# Shaping a minibinder against acetoacetate decarboxylase

How does a small helical protein grip a surface that is both charged and greasy? This site on acetoacetate decarboxylase from Actinomycetes mixes arginines with a tyrosine and leucines on its strands, beside loops rich in proline and glycine. A binder must cover nonpolar surface while compensating polar groups for the water they lose.

Target sequence: MGVMYPPAPWYLRGQLYLSVFLVPVRDLPALPPGLRAPAVGGRVPVGAAWVDYQPGGTLHYRELLAAVLVRRGLGVHASITHIWVDSPASRAGGRALWAIPKELSTLHIAPPRAVADGIAGATIGVGRKLPGRLPAPLSIAQAGVTTPVRGTAALRAARITWRIPPDGPLGWLAGRRPVASVTLADFRLRFG

Starting minibinder, 64 residues: MTREEKKNLVHDLVIEYLRENPGIPPHELLDKVEAAVEARGGKLSVDELIFFYFDTIDEIEEND

A model of the two together, with the target as the first chain:
């Protein structure tokens, strides 16, 4: 008998603190078959995000992820290469439902601090909230599975300074500066 | 049914169903809400479900 998890879809809300990096193609982790990273000047956009899934949705838990912007045919997606959560139900469900390679970790996300033990830390400076809400459409492409994500968020300015061990699982991002950071504040989404 | 009518109905149903079963999973809750809206000749989009449901949850938390 495995770990119990809610069936798809998951309705989730919370705060997401995102940095975008431009990473040389040769430095990317392996991608699932059939996915290509569209490079411009030899570099590909990579998102790294701290996510605080707050109570009131299907589950609540904390998450750290890295995702590469990819194509499958004419489609554009995010492919999650690394992801840690502090919920066994989220790990089991994410893996079974959507082929998302969730692993367990101890996570703390309370701006200005965020830490995933042995993986990464960050100082998160949160700035002004822009009025209104924007759609945050996304699809997640994993091996053999493409999962739609629908939702909205408010935008809030952010400055995120990362501390990533070079010999850790996110070592391929170590020492890089994000080209942009933003908070997707009070996000509301349907996963799946 | 108008968008405002759907919003108010979702609000009232979410509060009622959560009072009846505080541990109801969101997907079951939203299935019940969709059925009630459909019974009145309405239809909820995915975006309407997300918005109206979480708007209600935010309101509940602000009042608690």
């Amino acid at each position: 008998m495995g770990v119990m998890y809610p069936p798809a879809p998951w309705y989730l809300r919370g705060q997401l603190y995102l940095s975008v990096f431009l990473v040389p193609v040769r430095d990317l982790p392996a991608l699932p078959p059939g996915l290509r990273a569209p490079a411009v000047g030899g570099r590909v956009p990579v998102g790294a995000a701290w996510v605080d899934y707050q109570p009131g949705g299907t589950l609540h838990y904390r998450e750290l992820l890295a995702a590469v912007l990819v194509r499958r045919g004419l489609g554009v997606h995010a492919s999650i290469t690394h992801i840690w959560v502090d919920s066994p139900a989220s790990r089991a469900g994410g893996r079974a439902l959507w082929a998302i390679p969730k692993e367990l970790s101890t996570l703390h996300i309370a701006p200005p601090r965020a830490v995933a033990d042995g993986i990464a830390g960050a100082t998160i400076g949160v700035g002004r909230k822009l009025p209104g809400r924007l759609p945050a459409p996304l699809s997640i492409a994993q091996a053999g599975v493409t999962t739609p994500v629908r939702g909205t968020a408010a935008l809030r300015a952010a400055r995120i300074t990362w501390r990533i061990p070079p010999d850790g699982p996110l070592g391929w991002l170590a020492g890089r500066r994000p080209v942009a950071s933003v908070t997707l504040a009070d996000f509301r989404l349907r996963f799946g | 049914m108008t968008r405002e009518e759907k919003k108010n109905l979702v609000h009232d149903l979410v509060i009622e169903y959560l009072r009846e079963n505080p541990g109801i999973p969101p997907h079951e809750l939203l299935d019940k809400v969709e059925a009630a809206v459909e019974a009145r000749g309405g239809k909820l989009s995915v975006d309407e479900l997300i918005f109206f449901y979480f708007d209600t949850i935010d309101e509940i938390e602000e009042n608690d």

All structures and changes in binding described here are computed predictions, not measurements.

In the starting design, the binder's second helix presents Pro26, His27 and Leu30 to the target's loops and Tyr11. Its third helix, from Val46 to Glu61, runs across target Tyr11, Arg13, Arg188 and Arg190. Each variant is made from, and compared with, the best design so far, called the current lead.

## 1. H27L

H27L, in the second helix, is expected to give a much weaker binder. Binder His27 rests against target Pro7, and with leucine in its place no reliable bound arrangement is found. Leucine might seem a natural partner for a proline ring, but it lacks histidine's flat shape and hydrogen-bonding atoms, either of which could matter. The starting design remains the current lead.

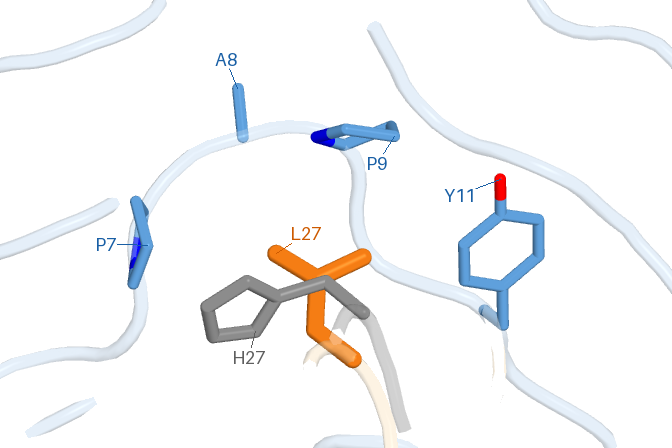
H27L is laid onto the earlier design's pose near target Pro7, Pro9 and Tyr11, with the old side chain gray, the new one orange and target residues blue. Only one of the repeated predictions is pictured each time, with dashes for its possible hydrogen bonds; the text counts only contacts that most of the models share.

## 2. Y53A

Y53A, in the third helix, comes out far behind in the prediction. Binder Tyr53 makes a hydrogen bond to the backbone of target Gly56, and the alanine variant cannot be placed on the target with confidence. Glycine leaves its backbone accessible, but a methyl group can neither reach as far as tyrosine nor form that bond, which plausibly explains the loss.

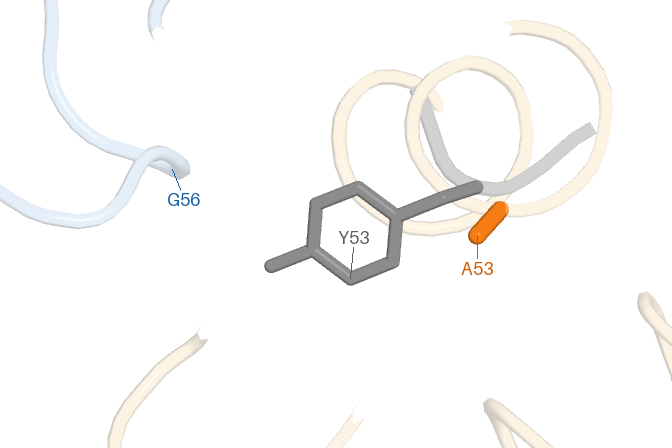
Y53A is laid onto the earlier design's pose beside target Gly56.

## 3. D55S

D55S is predicted to be tolerated, leaving the design about level with the current lead. The salt bridge from third-helix Asp55 to target Arg188 becomes a hydrogen bond from serine, while binder Val46 gains contact with target Arg150. A neutral polar partner seems sufficient here, perhaps because binder Asp58 also pairs with Arg188. The edit is not carried forward.

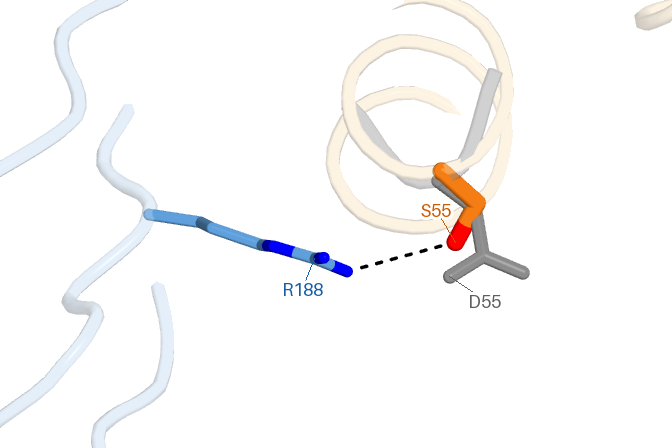
D55S is shown with target Arg188.

## 4. F54L

The prediction finds F54L severely damaging. Binder Phe54 sits on the third helix at the heart of the interface, touching target Tyr11, Leu12, Arg13, Gly57 and Arg188. With leucine, the binding geometry becomes uncertain. Hydrophobicity alone is apparently not enough: a broad aromatic ring can lie against arginines and span strand and loop in a way that a smaller, branched side chain probably cannot.

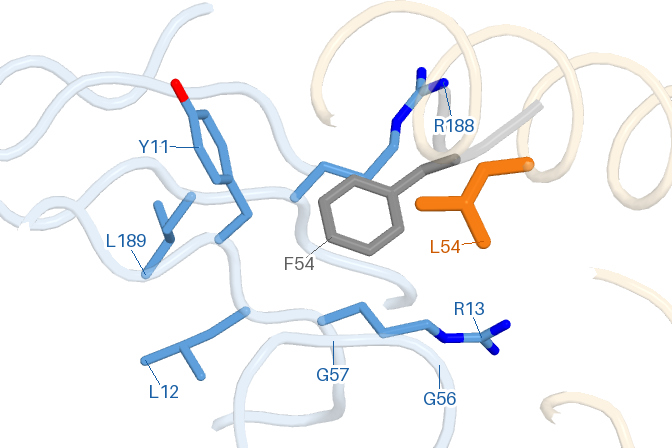
F54L is shown among target Tyr11, Leu12, Arg13, Gly57 and Arg188.

## 5. H27Q

H27Q comes out ahead in the prediction and becomes the current lead. Where histidine leans on target Pro7, binder Gln27 only grazes Pro7, Pro9 and Tyr11. Elsewhere, binder Phe51 now settles against target Arg188. Such light contacts do not fully explain the gain. Set beside H27L, however, the result suggests that this position prefers a side chain able to form hydrogen bonds, with flexible glutamine perhaps fitting more easily than a ring.

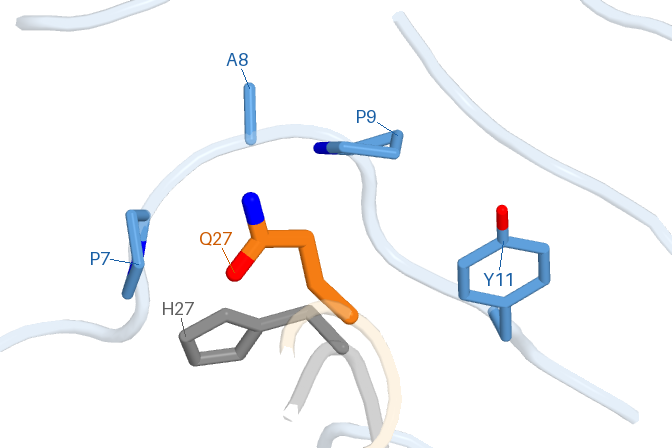
H27Q is shown beside target Pro7, Ala8, Pro9 and Tyr11.

## 6. E61R

With E61R, the design is expected to be a far weaker binder. Glu61, toward the end of the binder's third helix, forms a salt bridge with target Arg13, and the arginine variant yields no trustworthy complex. Reversing the charge probably turns an attraction into a repulsion, so glutamate stays.

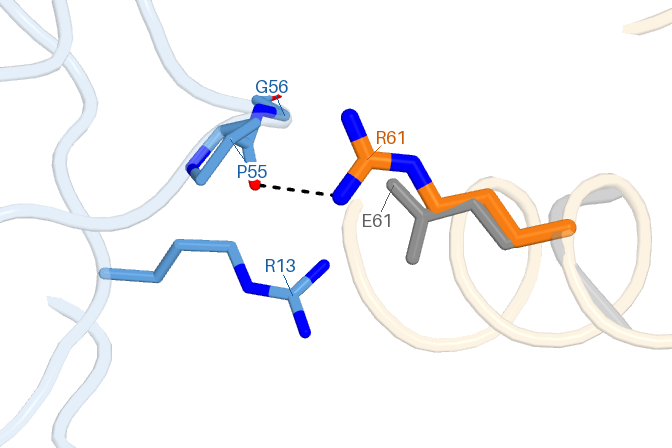
E61R is shown with target Arg13, Pro55 and Gly56.

## 7. F51D

F51D is predicted to be highly advantageous. In the current lead, third-helix Phe51 lies against target Arg188, whereas Asp51 engages that arginine through a backbone hydrogen bond. The bond alone is unlikely to explain so large a gain, since Phe51 makes one in the starting design. More plausibly, a small negative side chain suits the positive surroundings, even without a salt bridge of its own. The current lead is now H27Q + F51D.

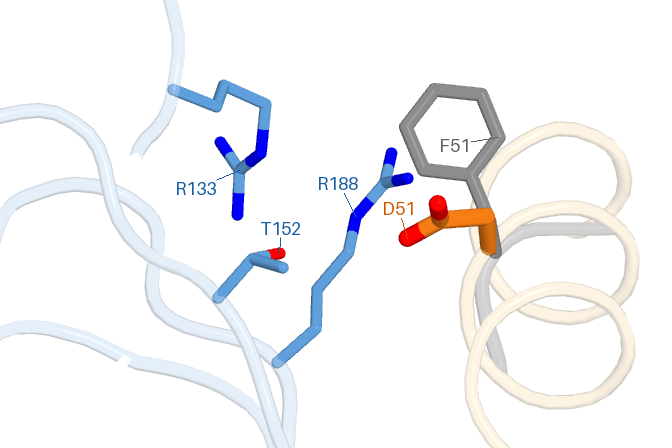
F51D is shown near target Arg133, Thr152 and Arg188.

## 8. L30F

L30F falls far behind the current lead in the prediction. Both leucine and phenylalanine at this second-helix position touch target Tyr11, but the variant loses the contact between binder Ile50 and target Arg190. The larger ring may shift the way the neighbouring helix sits, a reminder that an edit can keep its own contact while disturbing another.

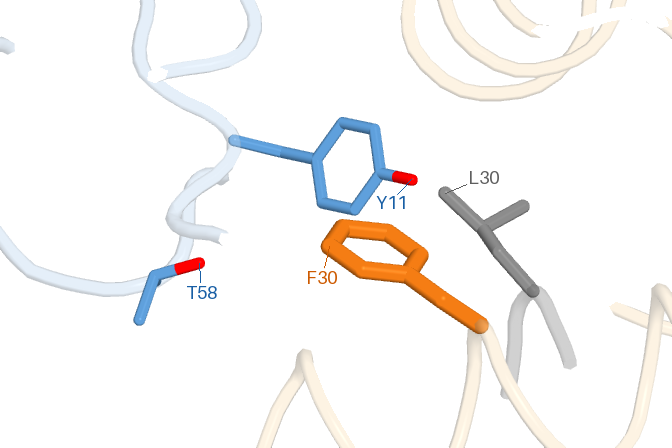
L30F is shown with target Tyr11 and Thr58.

## 9. L30K

L30K is also expected to weaken binding greatly. Binder Leu30 offers target Tyr11 a compact nonpolar surface, and with lysine the binder has no dependable placement. A positive charge is probably costly to bury here, especially near target Arg190. Leucine is retained over both the bulkier and the charged replacement.

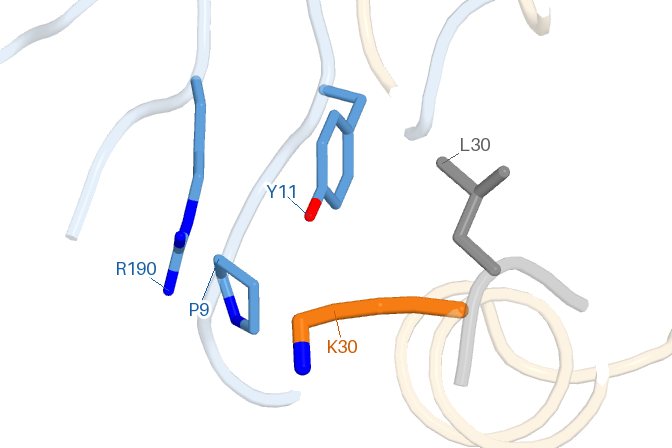
L30K is shown near target Pro9, Tyr11 and Arg190.

## 10. K43P

K43P is predicted to be very damaging. Binder Lys43 lies in the loop before the third helix and has no lasting contact with the target, yet proline leaves the complex poorly defined. Interface contacts do not explain this. Proline restricts backbone angles and lacks an amide hydrogen, so it may distort the turn that positions the binding helices.

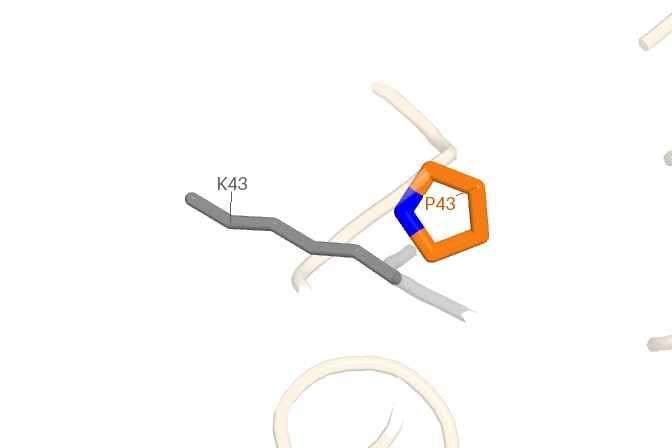
K43P is shown with no target residue close enough to draw.

## 11. V14I

V14I comes out about even in the prediction and is not adopted. Neither valine nor isoleucine at this first-helix position consistently reaches the target. Binder Pro26 loses its contact with target Gly57, at no evident cost. The binder seems able to absorb a conservative increase in size at this spot away from the interface.

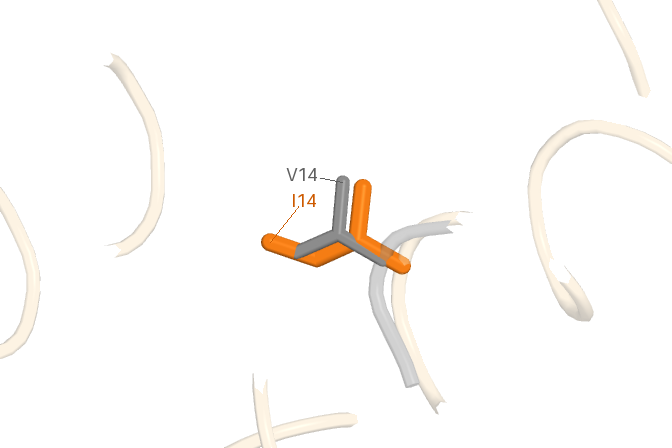
V14I is shown without any target residue in drawing range.

## 12. Q27L

Q27L is expected to make a much weaker binder. In the current lead, binder Gln27 now both nestles against target Pro7 and forms a hydrogen bond to its backbone. Leucine touches target Pro7, Tyr11 and Thr58 but cannot make that bond, and binder Pro26 loses contact with Thr58. Leucine has fared badly against both histidine and glutamine, supporting the inference that nonpolar contact cannot replace a polar group here.

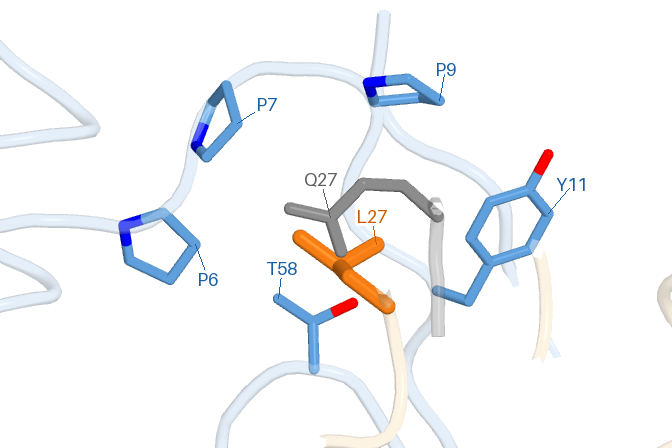
Q27L is shown among target Pro6, Pro7, Pro9, Tyr11 and Thr58.

## 13. D51E

D51E comes out behind in the prediction. Binder Asp51 has its backbone hydrogen bond to target Arg188, while Glu51 merely brushes that residue. Because both side chains are negative, charge cannot be the whole story at this position. Glutamate's extra methylene may place the carboxylate less well or hinder the helix's close approach.

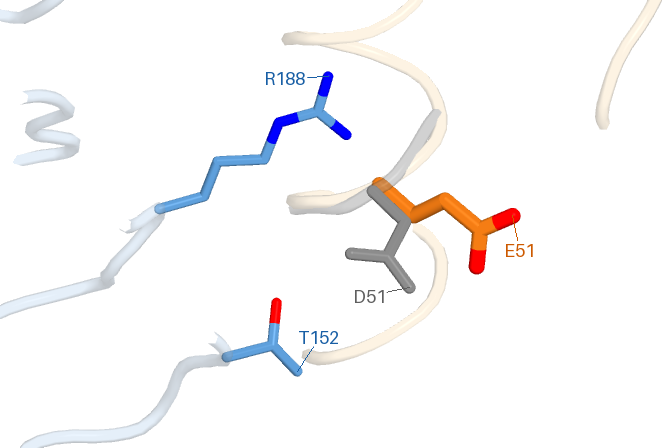
D51E is shown with target Thr152 and Arg188.

## 14. D51W

D51W is predicted to be strongly damaging, and aspartate is kept. The lead's backbone hydrogen bond from Asp51 to target Arg188 gives way to a complex too uncertain to interpret. Tryptophan removes the charge and adds considerable bulk. Its result, together with those for phenylalanine and glutamate, suggests that the position favors a side chain both short and acidic.

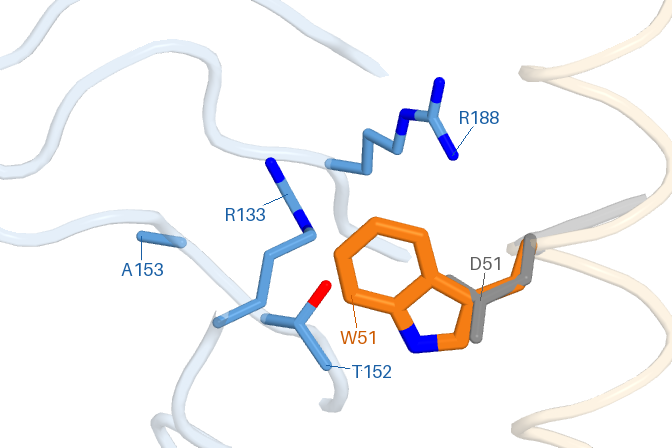
D51W is laid onto the earlier design's pose near target Arg133, Thr152, Ala153 and Arg188.

## 15. E61M

The prediction puts E61M far behind the current lead. The salt bridge from binder Glu61 to target Arg13 disappears, and methionine finds no stable partner on the target. Binder Leu49 also loses contact with target Tyr11. Since a neutral replacement suffers as well as a positive one, the attraction to Arg13 itself appears to matter, beyond simply avoiding repulsion.

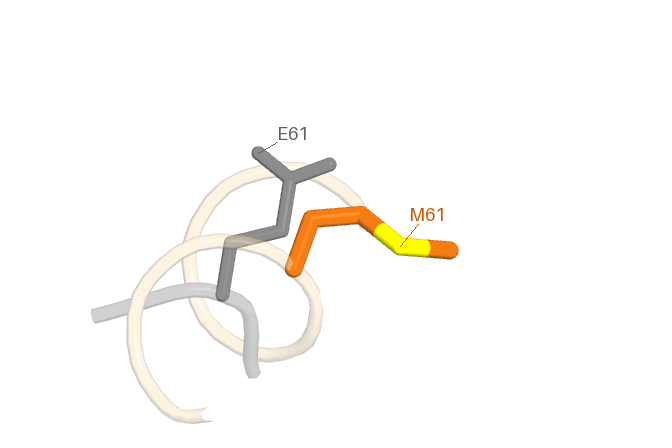
E61M is shown with the old binder laid onto the new pose and no target residue near enough to draw.

## The resulting design and what the target favors

The best design overall is H27Q + F51D, which is expected to be a much stronger binder than the start and has a confidently predicted interface.

Final sequence: MTREEKKNLVHDLVIEYLRENPGIPPQELLDKVEAAVEARGGKLSVDELIDFYFDTIDEIEEND

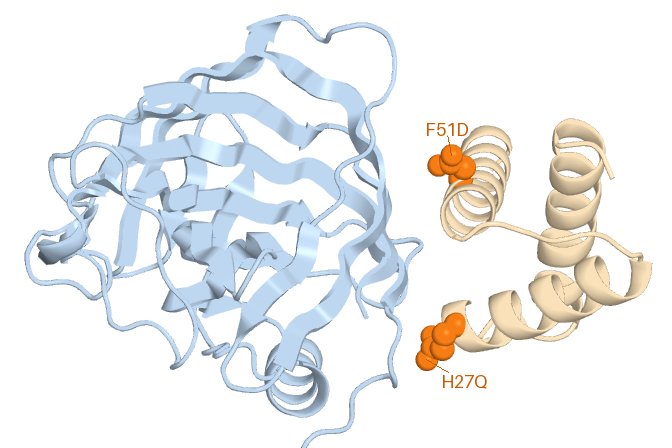
The whole final complex is shown with the target pale blue, the binder pale orange and the side chains of H27Q + F51D as orange spheres.

The predictions favor a nonpolar centre built around an aromatic ring at binder position 54. Binder Pro26, Leu30, Leu49 and Ile50 join Phe54 around target Tyr11, while binder Val46 and Ile50 lie against target Arg150 and Arg190. Along the target's loops, the preference is for side chains that hydrogen-bond to backbone: binder Gln27 to target Pro7, and binder Tyr53 to target Gly56.

Around that centre, the predictions favor acidic residues along the third helix. Binder Asp47 pairs with target Arg150, Asp55 with Arg188, Asp58 with Arg13 and Arg188, and Glu61 with Arg13, although Asp47 and Asp58 are untested by edits. Position 51 does best with the short aspartate, position 61 appears to need its negative charge, and position 55 also accepts serine.

The changes to avoid in the binder, as modelled, are leucine at 27 or 54, an aromatic ring or positive charge at 30, proline at 43, larger side chains at 51, truncation of Tyr53 and loss of the acid at 61.